The target is a winged helix-turn-helix transcriptional regulator from Erythrobacteraceae, or possibly one domain of it.

Target sequence: MTDSSNPERCPSIEALRALAHASRLKILCTIGEGRLSVGEIEEATGIGQPGLSQQLRILRDAGLVVGERLAKQVFYIVDRSVLDDLVARIGAIIPRDASNTPRSPDTKSKPGSGAAFARVLR

Starting minibinder: SLRALYEEQIKILKKFLGFDMDVEDMLIYLLDREAKNPGMTPEMIVRILEELEKQVEDEEQKEKIRELLAYFRAEAQ

Every structure and binding outcome here is a prediction, drawn from modelled interfaces rather than measured.

## Mutant 1: positions 22 and 32

We begin with Asp22→Asn and Asp32→Glu in the binder, and the modelled interaction gets weaker. Loop residue 22 gives up its charge and its salt bridge to the target's Arg57, and binder Asp25 loses its own bridge to that arginine. In helix 2, Glu32 adds a hydrogen bond to target Ser37, apparently too little to compensate. The starting design remains the incumbent.

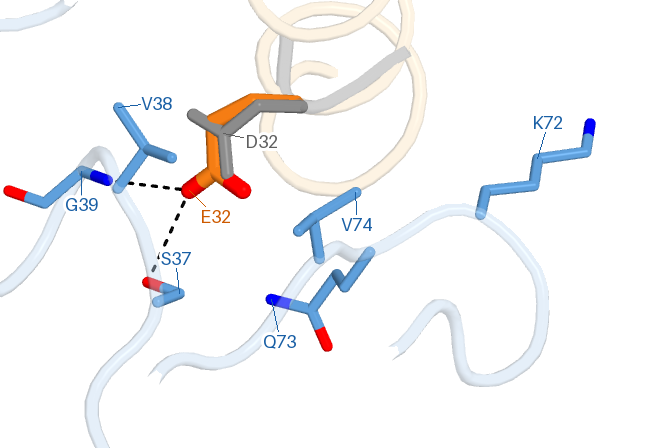
Asp32→Glu near target Ser37, Val38 and Gly39, with the old binder laid onto the new pose, the old side chain gray, the new one orange and target residues blue. The close-ups each come from a single predicted structure, whose polar contacts are dashed; the text follows the consensus of the predictions, so the two can differ.

## Mutant 2: positions 25, 29 and 31

Asp25→Asn, Tyr29→Arg and Leu31→Val, all in helix 2, make binding far less likely, by the model. Asp25 had paired with the target's Arg57 and Arg60, while Tyr29 lay against target Gln49 and Leu31 against target Lys72. The mutant cannot be placed reliably, but removing an acid and adding a base near those arginines is a plausible problem.

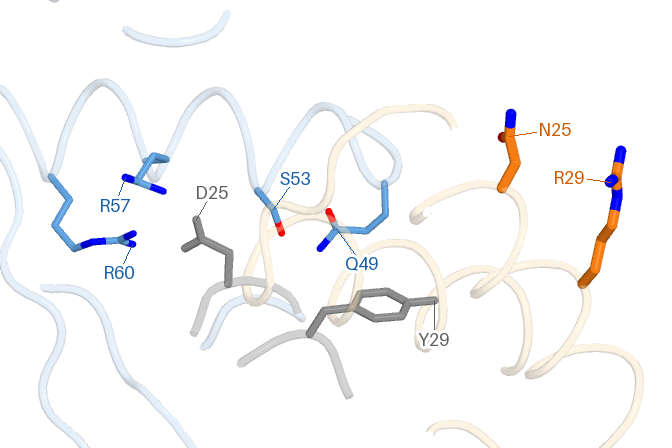
Tyr29→Arg and Asp25→Asn, laid onto the earlier pose, with target Gln49, Arg57 and Arg60.

## Mutant 3: positions 15 and 31

With Lys15→Gln and Leu31→Gln, the modelled interaction gets stronger. In helix 1, residue 15 still rests on the target's Pro50. Gln31 stays against target Lys72 and adds a hydrogen bond to target Arg69, which leucine's side chain cannot make. Binder Glu24 also pairs with that arginine. Both mutations remain candidates for the gain, and both enter the new incumbent.

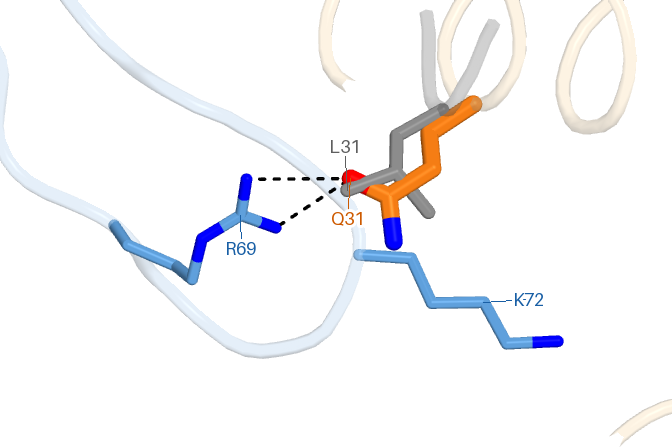
Leu31→Gln beside target Arg69 and Lys72.

## Mutant 4: positions 21, 29 and 31

Next come Met21→Asn, Tyr29→Leu and Gln31→Trp, and predicted binding falls sharply. In the incumbent, loop residue Met21 lies across the target's Ser53, Gln54 and Arg57, Tyr29 meets target Gln49, and Gln31 hydrogen-bonds to target Arg69. No dependable complex emerges, so lost nonpolar contact and tryptophan's bulk are only suspects.

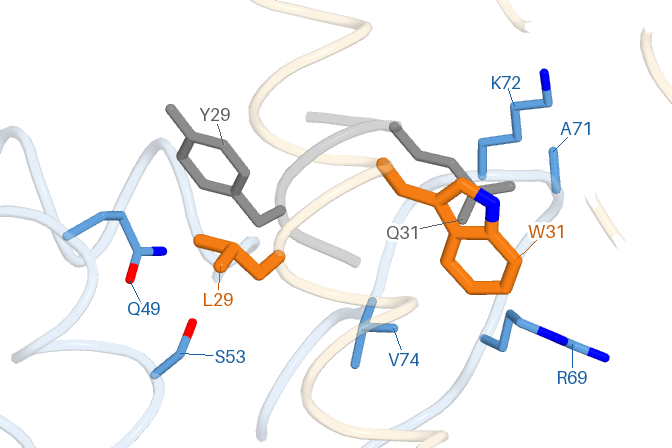
Gln31→Trp and Tyr29→Leu with target Gln49, Arg69 and Lys72.

## Mutant 5: positions 12, 24 and 25

Ile12→Leu, Glu24→Gln and Asp25→Glu give a much weaker modelled interaction. Leu12, in helix 1, actually gains contact with the target's Gln49 and Pro50, and Glu25 keeps the salt bridge to target Arg60. But neutral Gln24 loses the bridge to target Arg69, and binder Ile28 leaves target Val38. Those losses may outweigh the added contact.

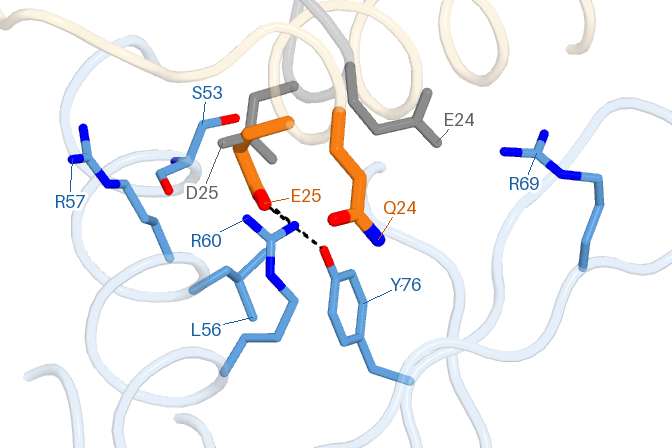
Asp25→Glu and Glu24→Gln among target Arg57, Arg60 and Arg69.

## Mutant 6: positions 15, 28 and 31

The mutant carrying Gln15→Met, Ile28→Met and Gln31→Tyr is less likely to bind, by the model. Met15 keeps the contact with target Pro50. In helix 2, Met28 trades the target's Val38 for Gly67 and Tyr76, while staying on Val74. Tyr31 leans on the target's strands but drops the hydrogen bond to Arg69, perhaps a poor exchange.

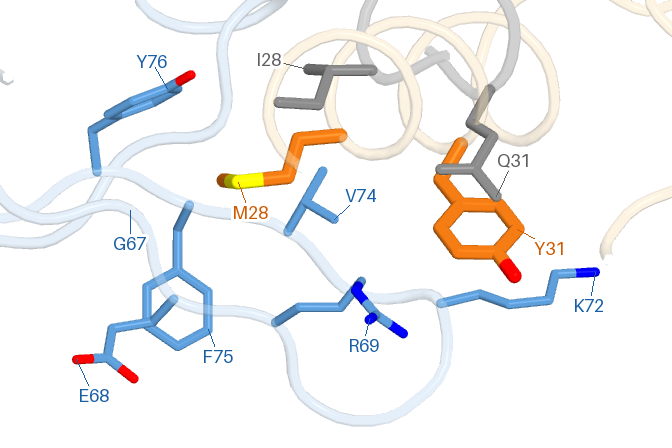
Ile28→Met and Gln31→Tyr against target Arg69, Lys72, Val74 and Tyr76.

## Mutant 7: positions 12, 15 and 21

After Ile12→Val, Gln15→Ile and Met21→Asp, the model finds binding much less likely. Ile12 had only grazed the target's Gln49, Gln15 sat on target Pro50, and Met21 covered the helix just beyond. The new arrangement is too uncertain to read. Like mutant 4, though, it puts a small polar residue at 21, which may suit that spot badly.

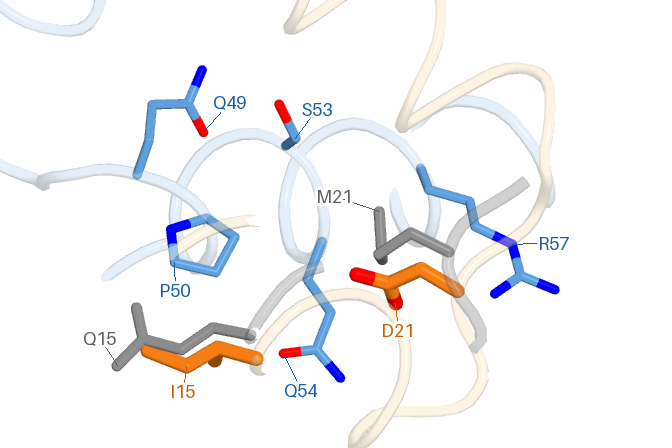
Met21→Asp and Gln15→Ile near target Pro50, Ser53, Gln54 and Arg57.

## Mutant 8: positions 16, 22 and 27

Phe16→Glu, Asp22→Glu and Leu27→Ala weaken the modelled interaction greatly. Residues 22 and 27 were at the fringe of the interface, whereas Phe16, in helix 1, covered the target's Gln49, Pro50 and Ser53. Swapping that ring for a charge is the likeliest cause, though there is no trustworthy pose to check.

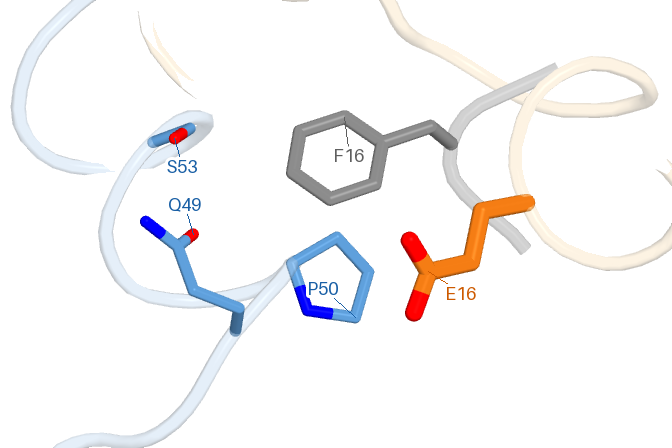
Phe16→Glu facing target Gln49, Pro50 and Ser53.

## Mutant 9: positions 19 and 32

For Phe19→Ile with Asp32→Met, the predicted interaction is far weaker. Ile19, in helix 1, reaches the target's Pro50 and Gln54 just as phenylalanine did. Met32 still meets target Val38 but loses the hydrogen bond to the backbone of target Gly39. A backbone amide at the start of a helix welcomes a carboxylate, so that loss probably matters.

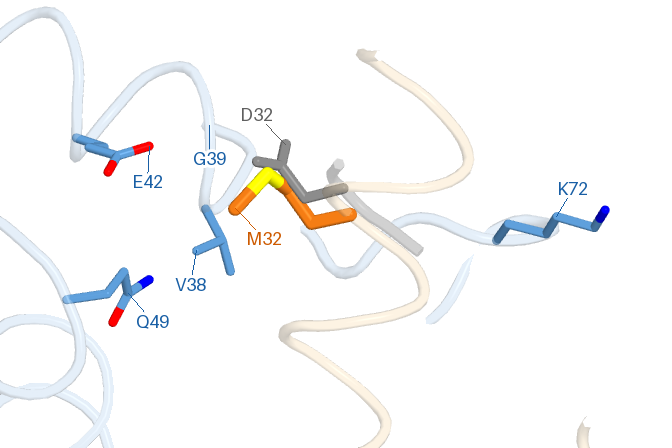
Asp32→Met beside target Val38 and Gly39.

## Mutant 10: positions 19, 36 and 54

Phe19→Ala, Lys36→Arg and Lys54→Arg make the binder more likely to bind, by the model. Ala19 only skims the target, so the ring seems dispensable, and binder residue 54, in helix 3, makes no lasting contact.

In helix 2, Lys36 had paired with the target's Glu42. Arg36 instead lies along target Gly39 and Glu40 and bridges to Glu43, while binder Asp32 gains hydrogen bonds to target Ser37 and Gln73. This network may explain the gain, and all three mutations join the incumbent.

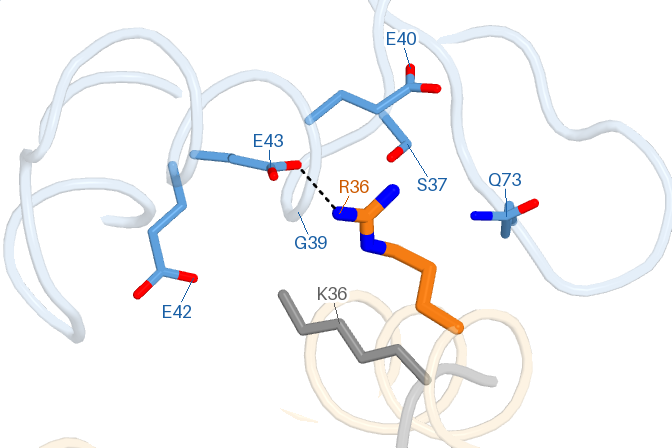
Lys36→Arg near target Gly39, Glu40, Glu42 and Glu43.

## Mutant 11: positions 28 and 31

Now take Ile28→Phe and Gln31→Lys, which leave the modelled interaction much weaker. Phe28 spreads from the target's Val74 across the neighbouring strand, yet Lys31 loses the hydrogen bond to target Arg69 and brings a positive charge to a basic surface. Binder Asp32 also lets go of target Gln73. As in mutant 6, broader contact at 28 does not rescue the design.

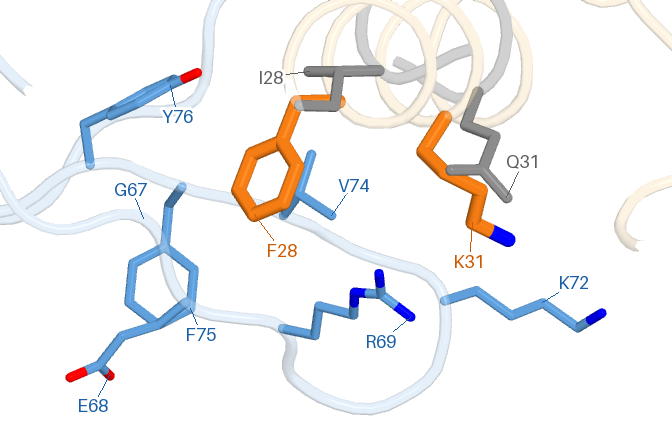
Ile28→Phe and Gln31→Lys with target Arg69, Lys72, Val74 and Tyr76.

## Mutant 12: positions 11, 21 and 33

The modelled interaction strengthens with Lys11→Arg, Met21→Val and Arg33→Lys. Residue 11 has no stable target contact either way. Val21 stays nonpolar and keeps the target's Gln54 but leaves Ser53, and Lys33 gives up a salt bridge to target Glu42. The contacts do not explain the improvement. This mutant becomes the incumbent.

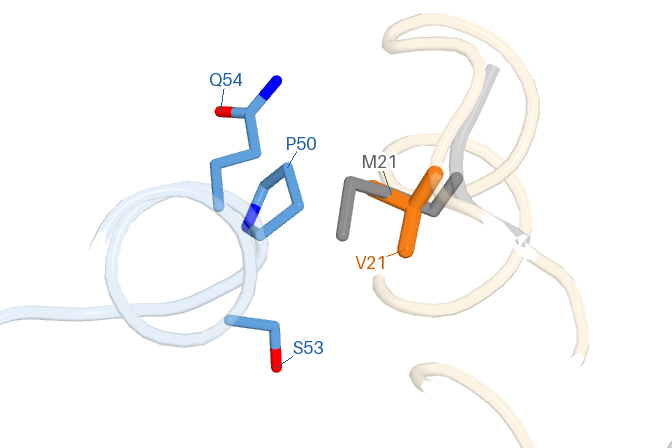
Met21→Val beside target Pro50, Ser53 and Gln54.

## Mutant 13: positions 25, 34 and 35

By the model, Asp25→Asn, Glu34→Leu and Ala35→Ile make binding far less likely. Asn25 keeps aspartate's size but forfeits the salt bridges to the target's Arg57 and Arg60. Further along helix 2, Leu34 loses the bridge to target Lys72, though Ile35 now touches that lysine. Removing acids opposite so basic a surface is probably costly.

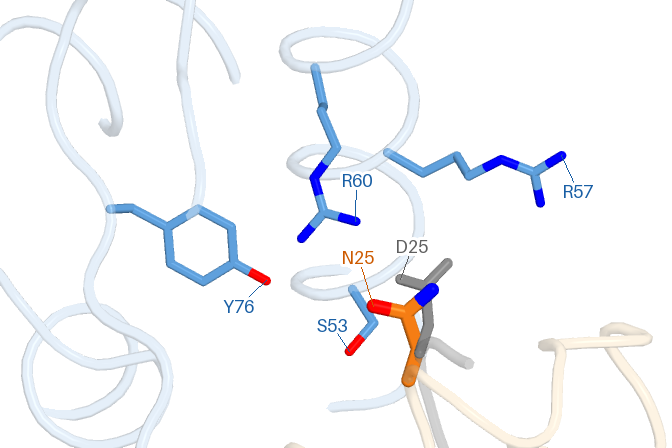
Asp25→Asn facing target Arg57 and Arg60.

## Mutant 14: positions 25, 34 and 75

Asp25→Glu, Glu34→Gln and Glu75→Val yield a weaker modelled interaction. Glu25 bridges to the target's Arg60 but no longer to Arg57. Binder Glu34 and Glu75, the latter in helix 4, had both paired with target Lys72, and neither replacement holds on. Either site could account for the decline.

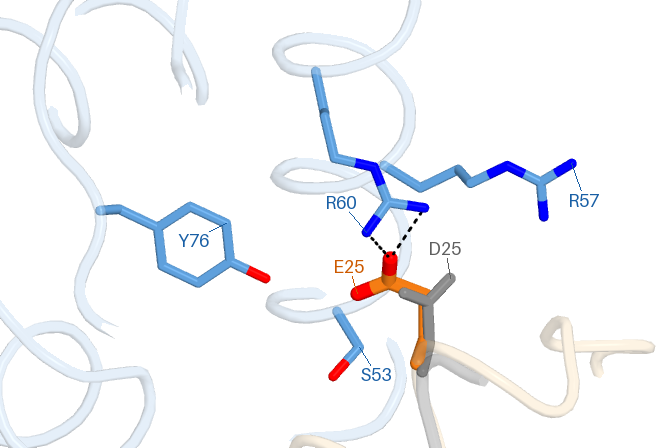
Asp25→Glu with target Arg57, Arg60 and Tyr76.

## Mutant 15: positions 32, 34 and 36

With Asp32→Glu, Glu34→Asp and Arg36→Glu, the predicted chance of binding drops steeply. Glu32 keeps its hydrogen bonds but leaves the target's Val38, and Asp34 still pairs with target Lys72. Glu36 loses the bridge to target Glu43 and puts a negative charge near an acidic patch. That reversal is the most plausible cause.

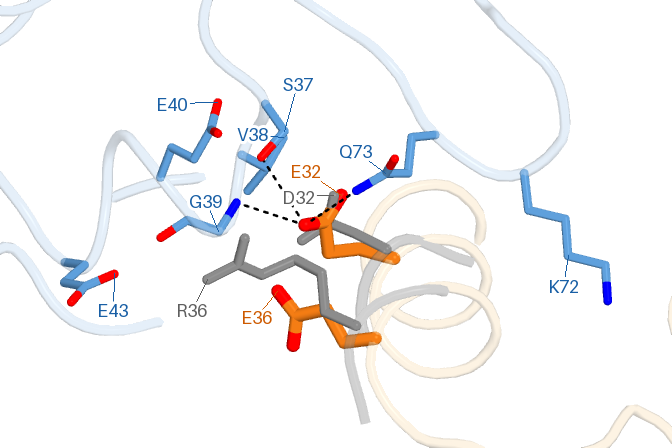
Asp32→Glu and Arg36→Glu near target Ser37, Gly39, Glu40 and Glu43.

## Mutant 16: positions 22, 34 and 35

Asp22→Asn, Glu34→Ser and Ala35→Val leave the modelled interaction essentially unchanged. Residue 22 only brushes the target's Arg57, before and after. Ser34 loses the salt bridge to target Lys72, while Val35 touches that lysine as well as target Gln73. The bridge may be expendable, or valine may make up for it. We keep the incumbent.

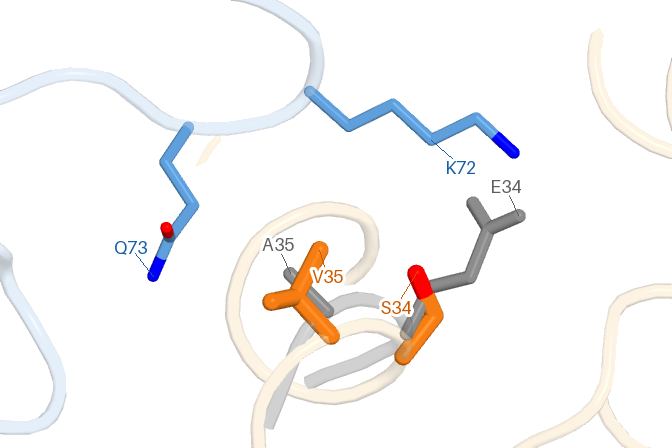
Ala35→Val and Glu34→Ser beside target Lys72 and Gln73.

## Mutant 17: positions 12 and 25

Ile12→Tyr with Asp25→Glu is far less likely to bind, by the model. Tyr12 loses isoleucine's faint contact with the target's Gln49. Glu25 keeps the bridge to target Arg60 but parts from Arg57. Aspartate's shorter reach may fit better here, although tyrosine could also disturb the binder's own fold.

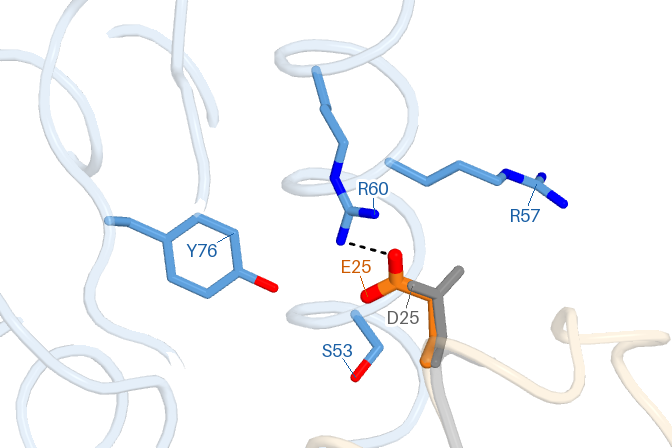
Asp25→Glu near target Ser53, Arg57 and Arg60.

## What this target wants

The best design is mutant 12, which is far more likely than the start to bind, by the model, and has a confidently predicted interface. It carries Lys11→Arg, Lys15→Gln, Phe19→Ala, Met21→Val, Leu31→Gln, Arg33→Lys, Lys36→Arg and Lys54→Arg.

Final sequence: SLRALYEEQIRILKQFLGADVDVEDMLIYLQDKEARNPGMTPEMIVRILEELERQVEDEEQKEKIRELLAYFRAEAQ

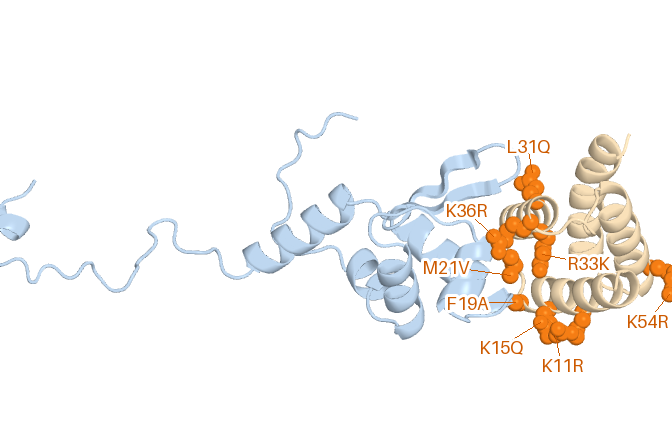
The whole final complex, with the target pale blue, the binder pale orange and the side chains that differ from the start as orange spheres.

Since mutations always came in groups, each preference is an inference. The predictions favor a helix 2 that complements the target's charges and hydrogen-bonding groups. Binder Asp25 pairs with target Arg57 and Arg60, helped at Arg57 by binder Glu24, and every mutant with asparagine or glutamate at 25 fares worse. Binder Gln31 hydrogen-bonds to target Arg69. Binder Asp32 engages target Ser37, Gln73 and the Gly39 backbone, and binder Arg36 reaches target Glu43. The binder's Glu34 and Glu75 pair with target Lys72, though Glu34 appears replaceable.

For packing, the predictions favor the binder's Phe16 over target Gln49, Pro50 and Ser53, its Tyr29 on target Gln49, its Ile28 on target Val74, and a nonpolar residue 21 against target Gln54. Alanine is enough at 19.

They disfavor acids at 16 and 36, small polar residues at 21, longer side chains at 28 and 32, and aromatic or positive ones at 31. Added bulk does not appear to repay the loss of a well-placed polar contact.